# An antibody Fv at the surface of a cupin domain

The target was a cupin domain-containing protein from Betaproteobacteria.

Target sequence: MVEPHAPIPATFEDFERQALAKGYEQALVRTWAPQQIVQQHRHDFHASALVVAGEMWLTQSGTTRHLVPGDTFELDRSEPHEERYGPDGATYWVARRTSAA

Starting Fv, numbered sequentially along each chain: VH: QVQLQQSGPRLVRPSQTLSLTCAISGDSKSFDSFDLNWIRQSPSRGLEWLGYTLPEVPVLNDYAVSVKSRITVNPDTSRNQFTLQLNSVTPEDTALYYCARVDKYGVLKYWGQGTLVTVSS VL: QSALTQPASVSGSPGQSITISCTGTSSDIGVYNFFSWYQQHPDKAPKVLLYYGNLRASGVSSRFSGSKSGNTASLTISGLQAEDQADYHCSSYAAAPLNVFGGGTKLTVL

Predicted complex (target, then binder):
Amino acid sequence: MVEPHAPIPATFEDFERQALAKGYEQALVRTWAPQQIVQQHRHDFHASALVVAGEMWLTQSGTTRHLVPGDTFELDRSEPHEERYGPDGATYWVARRTSAA
Amino acid sequence: QVQLQQSGPRLVRPSQTLSLTCAISGDSKSFDSFDLNWIRQSPSRGLEWLGYTLPEVPVLNDYAVSVKSRITVNPDTSRNQFTLQLNSVTPEDTALYYCARVDKYGVLKYWGQGTLVTVSS
Amino acid sequence: QSALTQPASVSGSPGQSITISCTGTSSDIGVYNFFSWYQQHPDKAPKVLLYYGNLRASGVSSRFSGSKSGNTASLTISGLQAEDQADYHCSSYAAAPLNVFGGGTKLTVL
């Protein structure tokens, strides 16, 4: 289900509700420590995330993006990626599924 | 409902390794998704976070500076368990040890029953 | 990194309101709401009361409320009851996975 005009969620609960309505199976709050580096890894679920605090750098498909509050990112199942977190860390809300959309 | 059950010895001699195990039930399909933590409590230091593992990103295991040289936390996804190993213990490591899992908000909601570990000769 | 500072003890009478403070850094409390409050009765594990600063965990009475001013968080217990006698801990998870705990506050209900 596509919601092109859905509001940016103000709370985690709104984010979770919207994610479940789109067929995601789980939503979580992820908080990361200052200057943390997560070396290249992969996971067997699709992830869709909204950054809500701090900042991070995400490298996927050979491209690094600088992400700040309000930015989103998506990771396909088994997509290799790595992450670096800013001097105050970062928090994002993430929705996950193992099923096709 | 999520439940954490601890096991391990209650008396450990100085210089030995303290090993504790935490088994999680009631949410086995999500075992890999949540930070799995060890916390201890003593009268002199209160609650003290020791370290964690996040099984889906195992390179992230991290530990409190005070114990970082002596501690390991390891998940066992096949058994829905995770362990604490604290090497070279001293009487200062005498404490009530808890395992705990975060909820979807990242808050330590689920706690084991606690294991009082005494380090003495 | 930063220790969270709580008073060692507070007391109150049944029916009164009391407030327990927790002072940290701007990153622990001031800028973000990634902090929580736990209640701990003797011989029991801590139980989360509030998270995200002021949101009550499921099943927690509305007598428990949270607020903050600057770098100081406050837990307020209204309508004090005998069963509220416990230790209360604040915690910051703003730099998770690291959880920073306050020293705890013993509440005595007289």

All structures and effects on binding were computed, not measured by experiment.

## The VH loops and their VL neighbors

The first design carried VH F34Y/L54I/E56D/Y105H. VH Phe34 had rested on target Leu28, and VH Leu54 on target Arg30. VH Glu56 had formed salt bridges with target Arg30 and Arg96 while touching Phe45, and VH Tyr105 had lain against target Phe12 and Glu13, hydrogen-bonding to the latter. Introducing these edits decreased the predicted affinity. No reliable pose emerged, so the cause could not be traced.

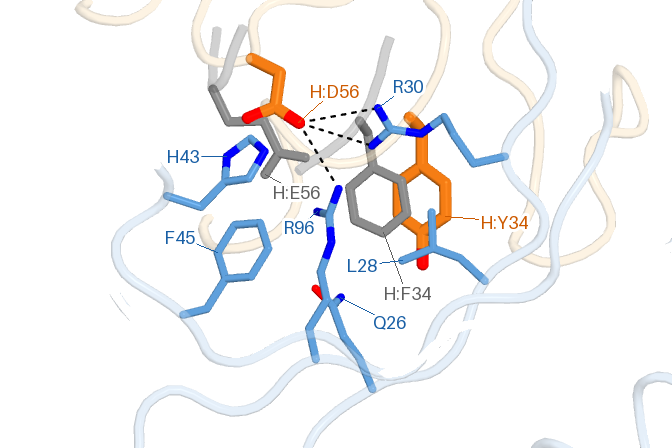
VH E56D/F34Y near target Leu28, Arg30 and Arg96, with old side chains gray, new ones orange and target residues blue. Here and below, any dashes link polar atoms that lie close in one sampled model; some don't hold up in repeat predictions, and the text doesn't count them.

VH V59T/K104D changed a valine that grazed target Val38 and Gln39, and a lysine that touched target Phe12, paired with Glu16 and shared a backbone hydrogen bond with Val29. In this variant, the modelled hold was far weaker. The pose was uncertain, but an aspartate facing target Glu16 would plausibly turn attraction into repulsion.

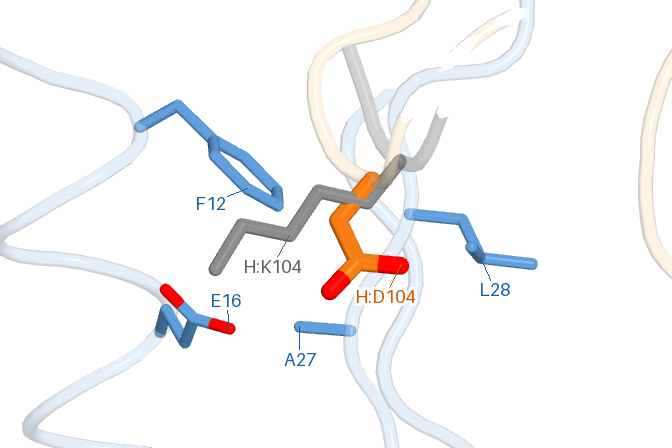
VH K104D beside target Phe12 and Glu16.

VH Y105W with VL Y51K replaced the tyrosine bonded to target Glu13 and another that only brushed it. With both edits present, the predicted hold loosened. VH Trp105 still covered target Phe12 and Glu13 but lacked the hydrogen bond, and VL Lys51 found no steady partner. The missing VH hydroxyl may have mattered.

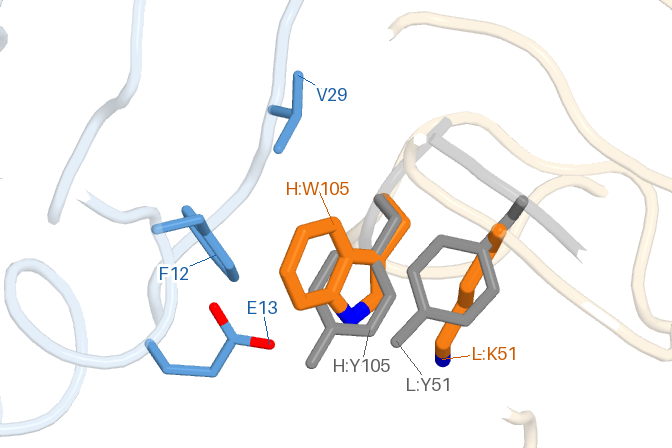
VH Y105W and VL Y51K with target Phe12, Glu13 and Val29.

VH S33K with VL F34L altered a serine that hydrogen-bonded to target Arg96 and, through backbone, Arg30, along with a ring lying on target Thr91. Taken together, the edits appeared to strongly disfavor binding in the model. No dependable pose resulted, though a lysine near those arginines may have been repelled.

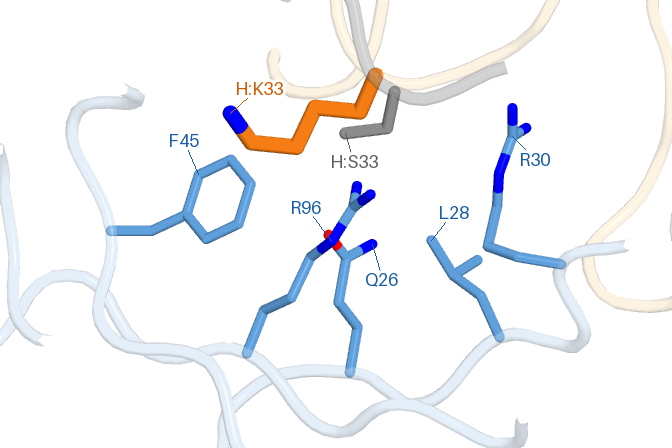
VH S33K near target Gln26, Arg30 and Arg96.

## Around target Trp32 and Ala33

Next came VL F34M/A96V, replacing the ring on target Thr91 and an alanine that touched target Thr31 and bonded backbone to backbone with Ala33. Predicted binding hardly changed, and the start remained the running best. VL Met34 kept target Thr91, while VL Val96 met target Pro34 and Asp88 in a shifted pose. Contacts gained and lost, including some in VH, may have cancelled.

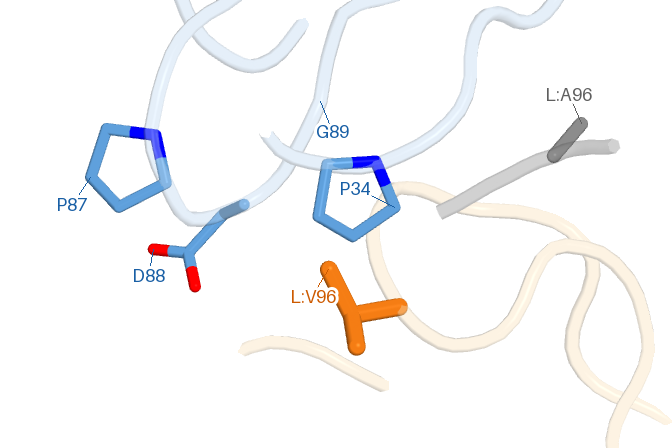
VL A96V near target Pro34 and Asp88, with the old binder laid onto the new pose.

VH L60D with VL A96S changed that alanine and a leucine nestled against target Trp32 and Val38. Computed binding under these edits was impaired. VL Ser96 preserved the alanine's contacts, whereas VH Asp60 exchanged its packing for a hydrogen bond to target Gln36, probably poor compensation for uncovering a hydrophobic surface.

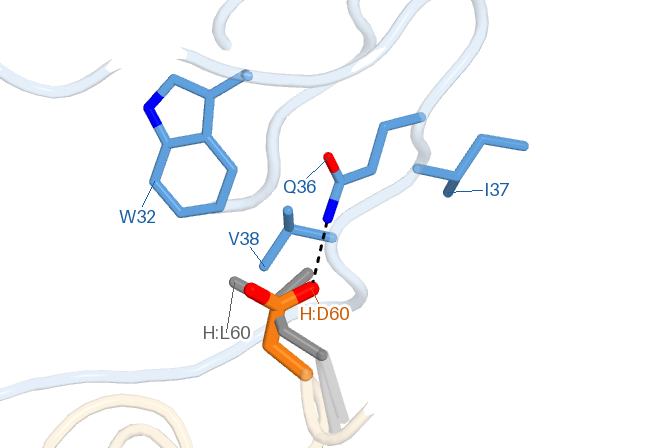
VH L60D beside target Trp32, Gln36 and Val38.

VH Y105K with VL A96H replaced the tyrosine on target Phe12 and Glu13 and the alanine on target Thr31 and Ala33. Introducing the pair lowered the predicted affinity. VH Lys105 paired with target Glu13 and reached Val29 but left Phe12, while VL His96 met target Trp32 without the backbone bond. The new salt bridge apparently could not offset these losses.

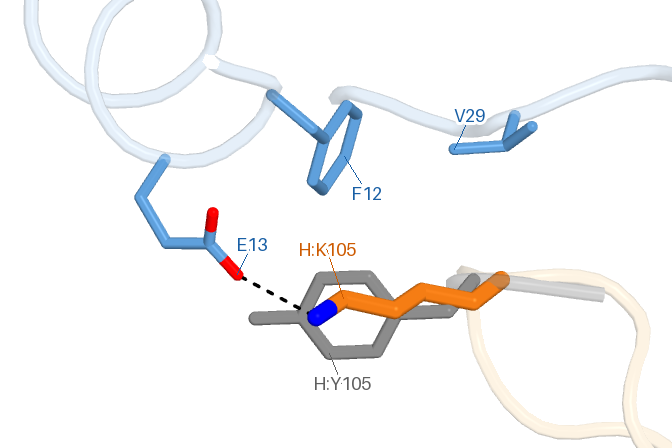
VH Y105K with target Phe12, Glu13 and Val29.

VH V57Y with VL A96V enlarged a valine touching target His41 and the same VL alanine. In this variant, the modelled hold was stronger, making it the running best. VH Tyr57 spread across target Trp32, Val38, His41 and His43, although VH Leu60 lost target Val38 and VL Val96 only skimmed target Pro34. Aromatic packing was the likelier source of the gain, but neither edit was tested alone.

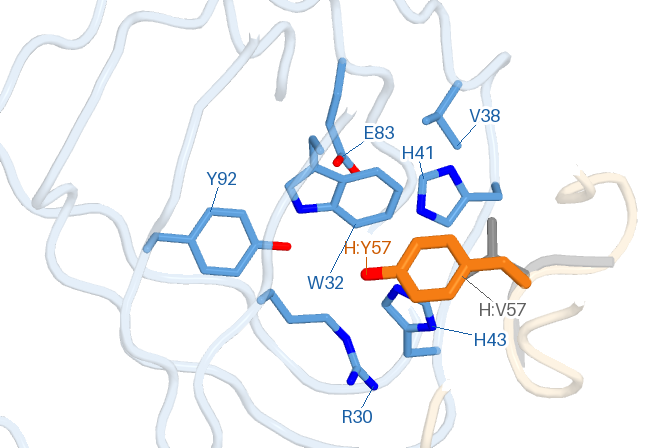
VH V57Y among target Trp32, Val38, His41 and His43.

To this design were added VH F34Y and VL Y32F/A95G/V96A. VH Phe34 had covered target Leu28, and VL Tyr32 had touched target Ala53 and bonded to the Gly54 backbone. VL Ala95 had grazed target Trp32, Ala33 and Pro34, and VL Val96 only the last of these. With the edits present, the predicted hold tightened greatly, and all were carried forward. VL Phe32 now lay on target Thr31 and Pro34, VH Tyr34 kept target Leu28, and VL Gly95 and Ala96 made no lasting contact. VH Tyr105 gained target Val29 and VL Val31 gained target Asp88, while VH Ser33 and Leu54 lost contacts with target Arg96 and Arg30, respectively. Shedding its hydroxyl may have let the VL ring settle on a better patch, though no edit was isolated.

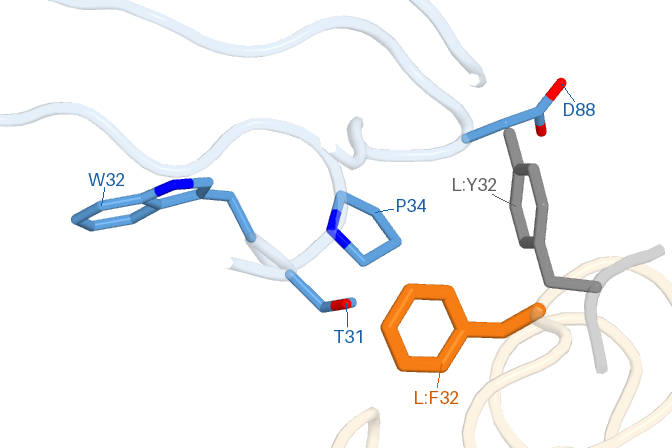
VL Y32F near target Thr31 and Pro34, with the old binder laid onto the new pose.

## Target Arg30, Arg96 and the nearby rings

VH E56R with VL F34N replaced the glutamate paired with target Arg30 and Arg96 and a ring now resting on target Thr31. As a pair, the edits appeared to disfavor predicted binding severely. The complex could not be placed reliably, but repulsion among arginines was a reasonable suspect.

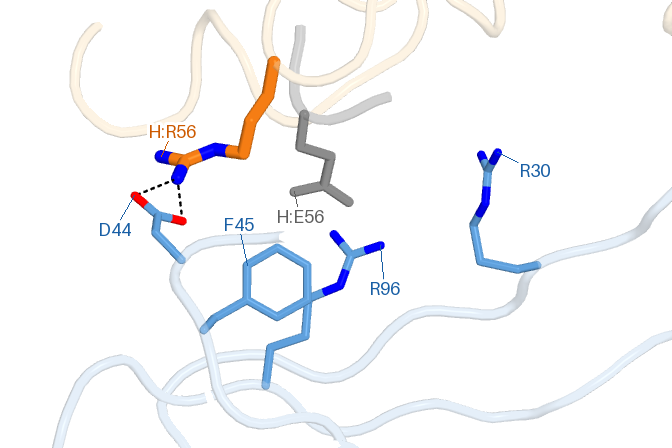
VH E56R near target Arg30, Phe45 and Arg96.

Another design combined VH S30I/L60S with VL Y52P/L98W. VH Ser30 had bonded to target Gln26, VH Leu60 had covered target Trp32 and Val38, and VL Tyr52 had touched target Val29; VL Leu98 had no steady partner. The combination badly hurt modelled binding. The first three positions lost their contacts, as did VL Val31, which probably outweighed the new packing of VL Trp98 against target Thr31, Trp32 and Ala33.

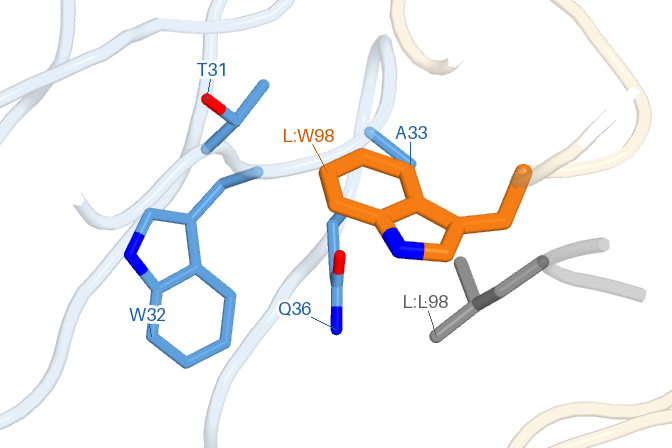
VL L98W beside target Thr31, Trp32 and Ala33.

VH Y34V/L54D/L60V with VL L98I changed the ring on target Leu28, a leucine grazing target Arg30, the leucine on target Trp32 and Val38, and the unengaged VL leucine. Predicted binding under these edits was greatly impaired. VH Val34 touched target Arg30 and VH Asp54 paired with it, VH Val60 kept its partners, and VL Ile98 stayed free. The cost may have come from uncovering target Leu28 and losing the hydrogen bonds of VH Ser30 and Ser33.

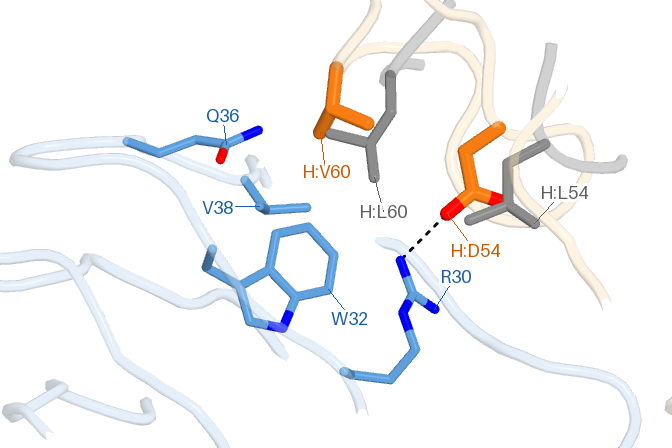
VH L60V/L54D with target Arg30, Trp32 and Val38.

VH E56R returned with VL F34W, again replacing the glutamate at the target arginines and the ring on target Thr31. Introducing them sharply decreased the computed affinity, and no trustworthy pose was found. Because the VL residue stayed aromatic this time, suspicion of the shared charge reversal grew.

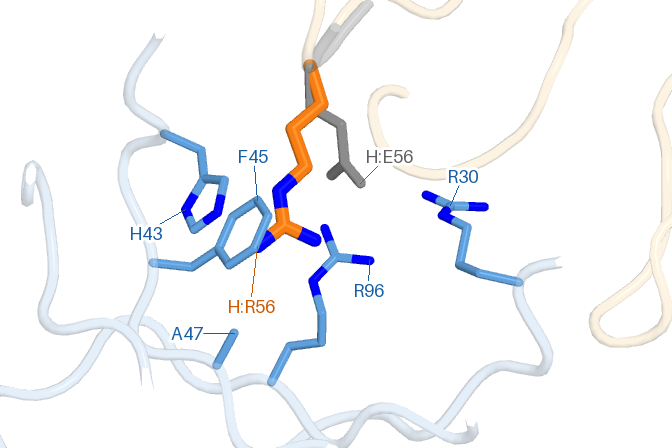
VH E56R near target Arg30, Phe45 and Arg96, with the variant laid onto the earlier design's pose.

VH E56D/Y57V shortened that glutamate and removed the ring lying on target Trp32, His41 and His43. In this variant, the predicted hold was stronger, and it became the running best. VH Asp56 kept target Arg96 and Phe45, while VH Asp35 took over the salt bridge to target Arg30. VH Val57 met target His43 and Phe45, VH Val59 reached target His41, and VL Phe32 added target Trp32. Smaller side chains may have allowed a closer fit, despite lost hydrogen bonds at VH Ser30 and Ser33.

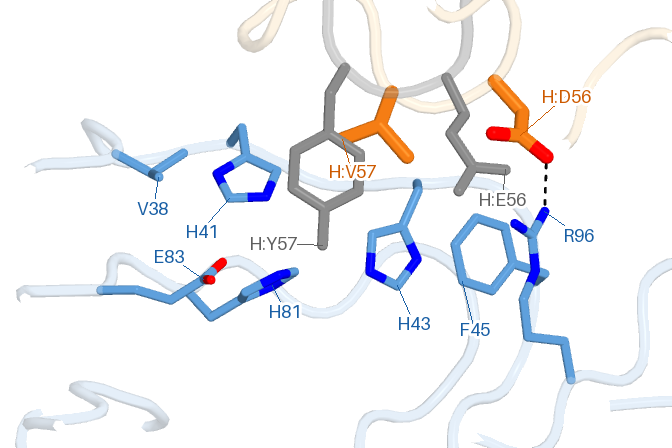
VH E56D/Y57V among target His41, His43, Phe45 and Arg96.

## Target Arg30 and the first VL loop

VH D35W with VL F32I replaced the aspartate paired with target Arg30 and the ring spanning target Thr31 to Pro34. With both present, the modelled hold loosened. VH Trp35 leaned on target Arg30 and Trp32, but VL Ile32 made no stable contact. VH Asp56 picked up target Arg30 while it and VH Val57 lost their packing, so reduced packing on both chains was a plausible cause.

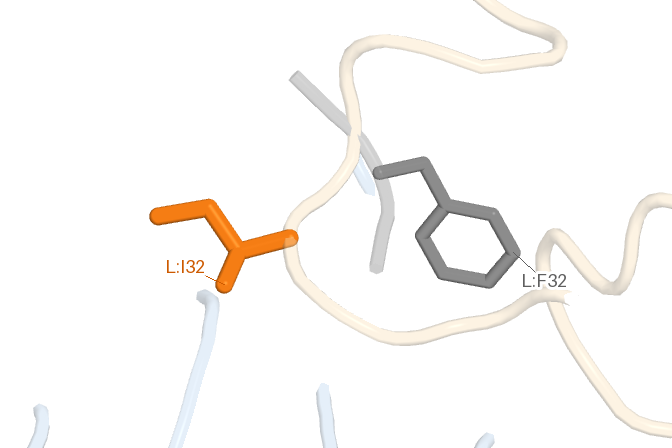
VL F32I with the old binder laid onto the new pose and no target residue close enough to draw.

VH D35L with VL V31E changed the same aspartate and a valine touching target Asp88. Taken together, they appeared to strongly disfavor computed binding. The pose was unresolved; a lost salt bridge, repulsion from target Asp88, or both could have been responsible.

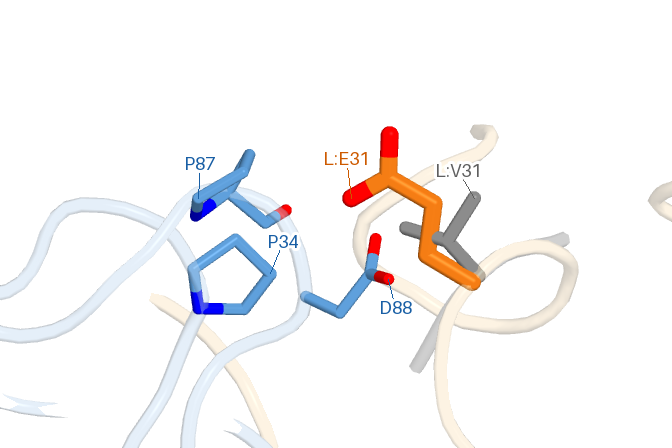
VL V31E near target Pro34, Pro87 and Asp88, with the variant laid onto the earlier design's pose.

## The interface as a whole

The best design carried VH F34Y/E56D and VL Y32F/A95G, with VH Val57 and VL Ala96 restored. It was predicted to bind far better than the start, through a confidently modelled interface.

Final sequence: VH: QVQLQQSGPRLVRPSQTLSLTCAISGDSKSFDSYDLNWIRQSPSRGLEWLGYTLPDVPVLNDYAVSVKSRITVNPDTSRNQFTLQLNSVTPEDTALYYCARVDKYGVLKYWGQGTLVTVSS VL: QSALTQPASVSGSPGQSITISCTGTSSDIGVFNFFSWYQQHPDKAPKVLLYYGNLRASGVSSRFSGSKSGNTASLTISGLQAEDQADYHCSSYAGAPLNVFGGGTKLTVL

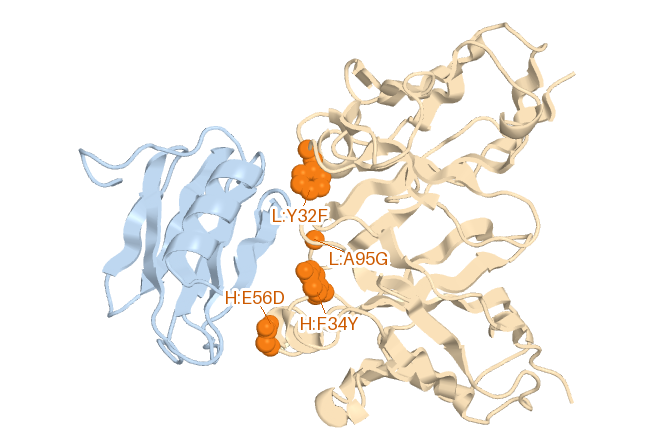
The whole final complex, with the target pale blue, the binder pale orange and side chains that differ from the start as orange spheres.

The predictions favored complementary charges: aspartates at VH 35 and 56 facing target Arg30 and Arg96, and VH Lys104 facing Glu16 on the target helix. They favored aromatic side chains at VH 34 on target Leu28 and at VL 32 and 34 around target Thr31, plus a tyrosine at VH 105 to cover target Phe12 and bond to Glu13. Aliphatic VH residues at 57, 59 and 60 suited the patch of target Trp32, Val38, His41, His43 and Phe45, and small, polar VH Ser33 suited target Gln26.

Designs were predicted to fare worse when they brought positive charge to the target arginines, put acids near target Glu16 or Asp88, or traded packing for a polar contact. These preferences were inferred from combined edits, and context mattered: VH F34Y and E56D appeared in an unfavorable combination as well as in the best design.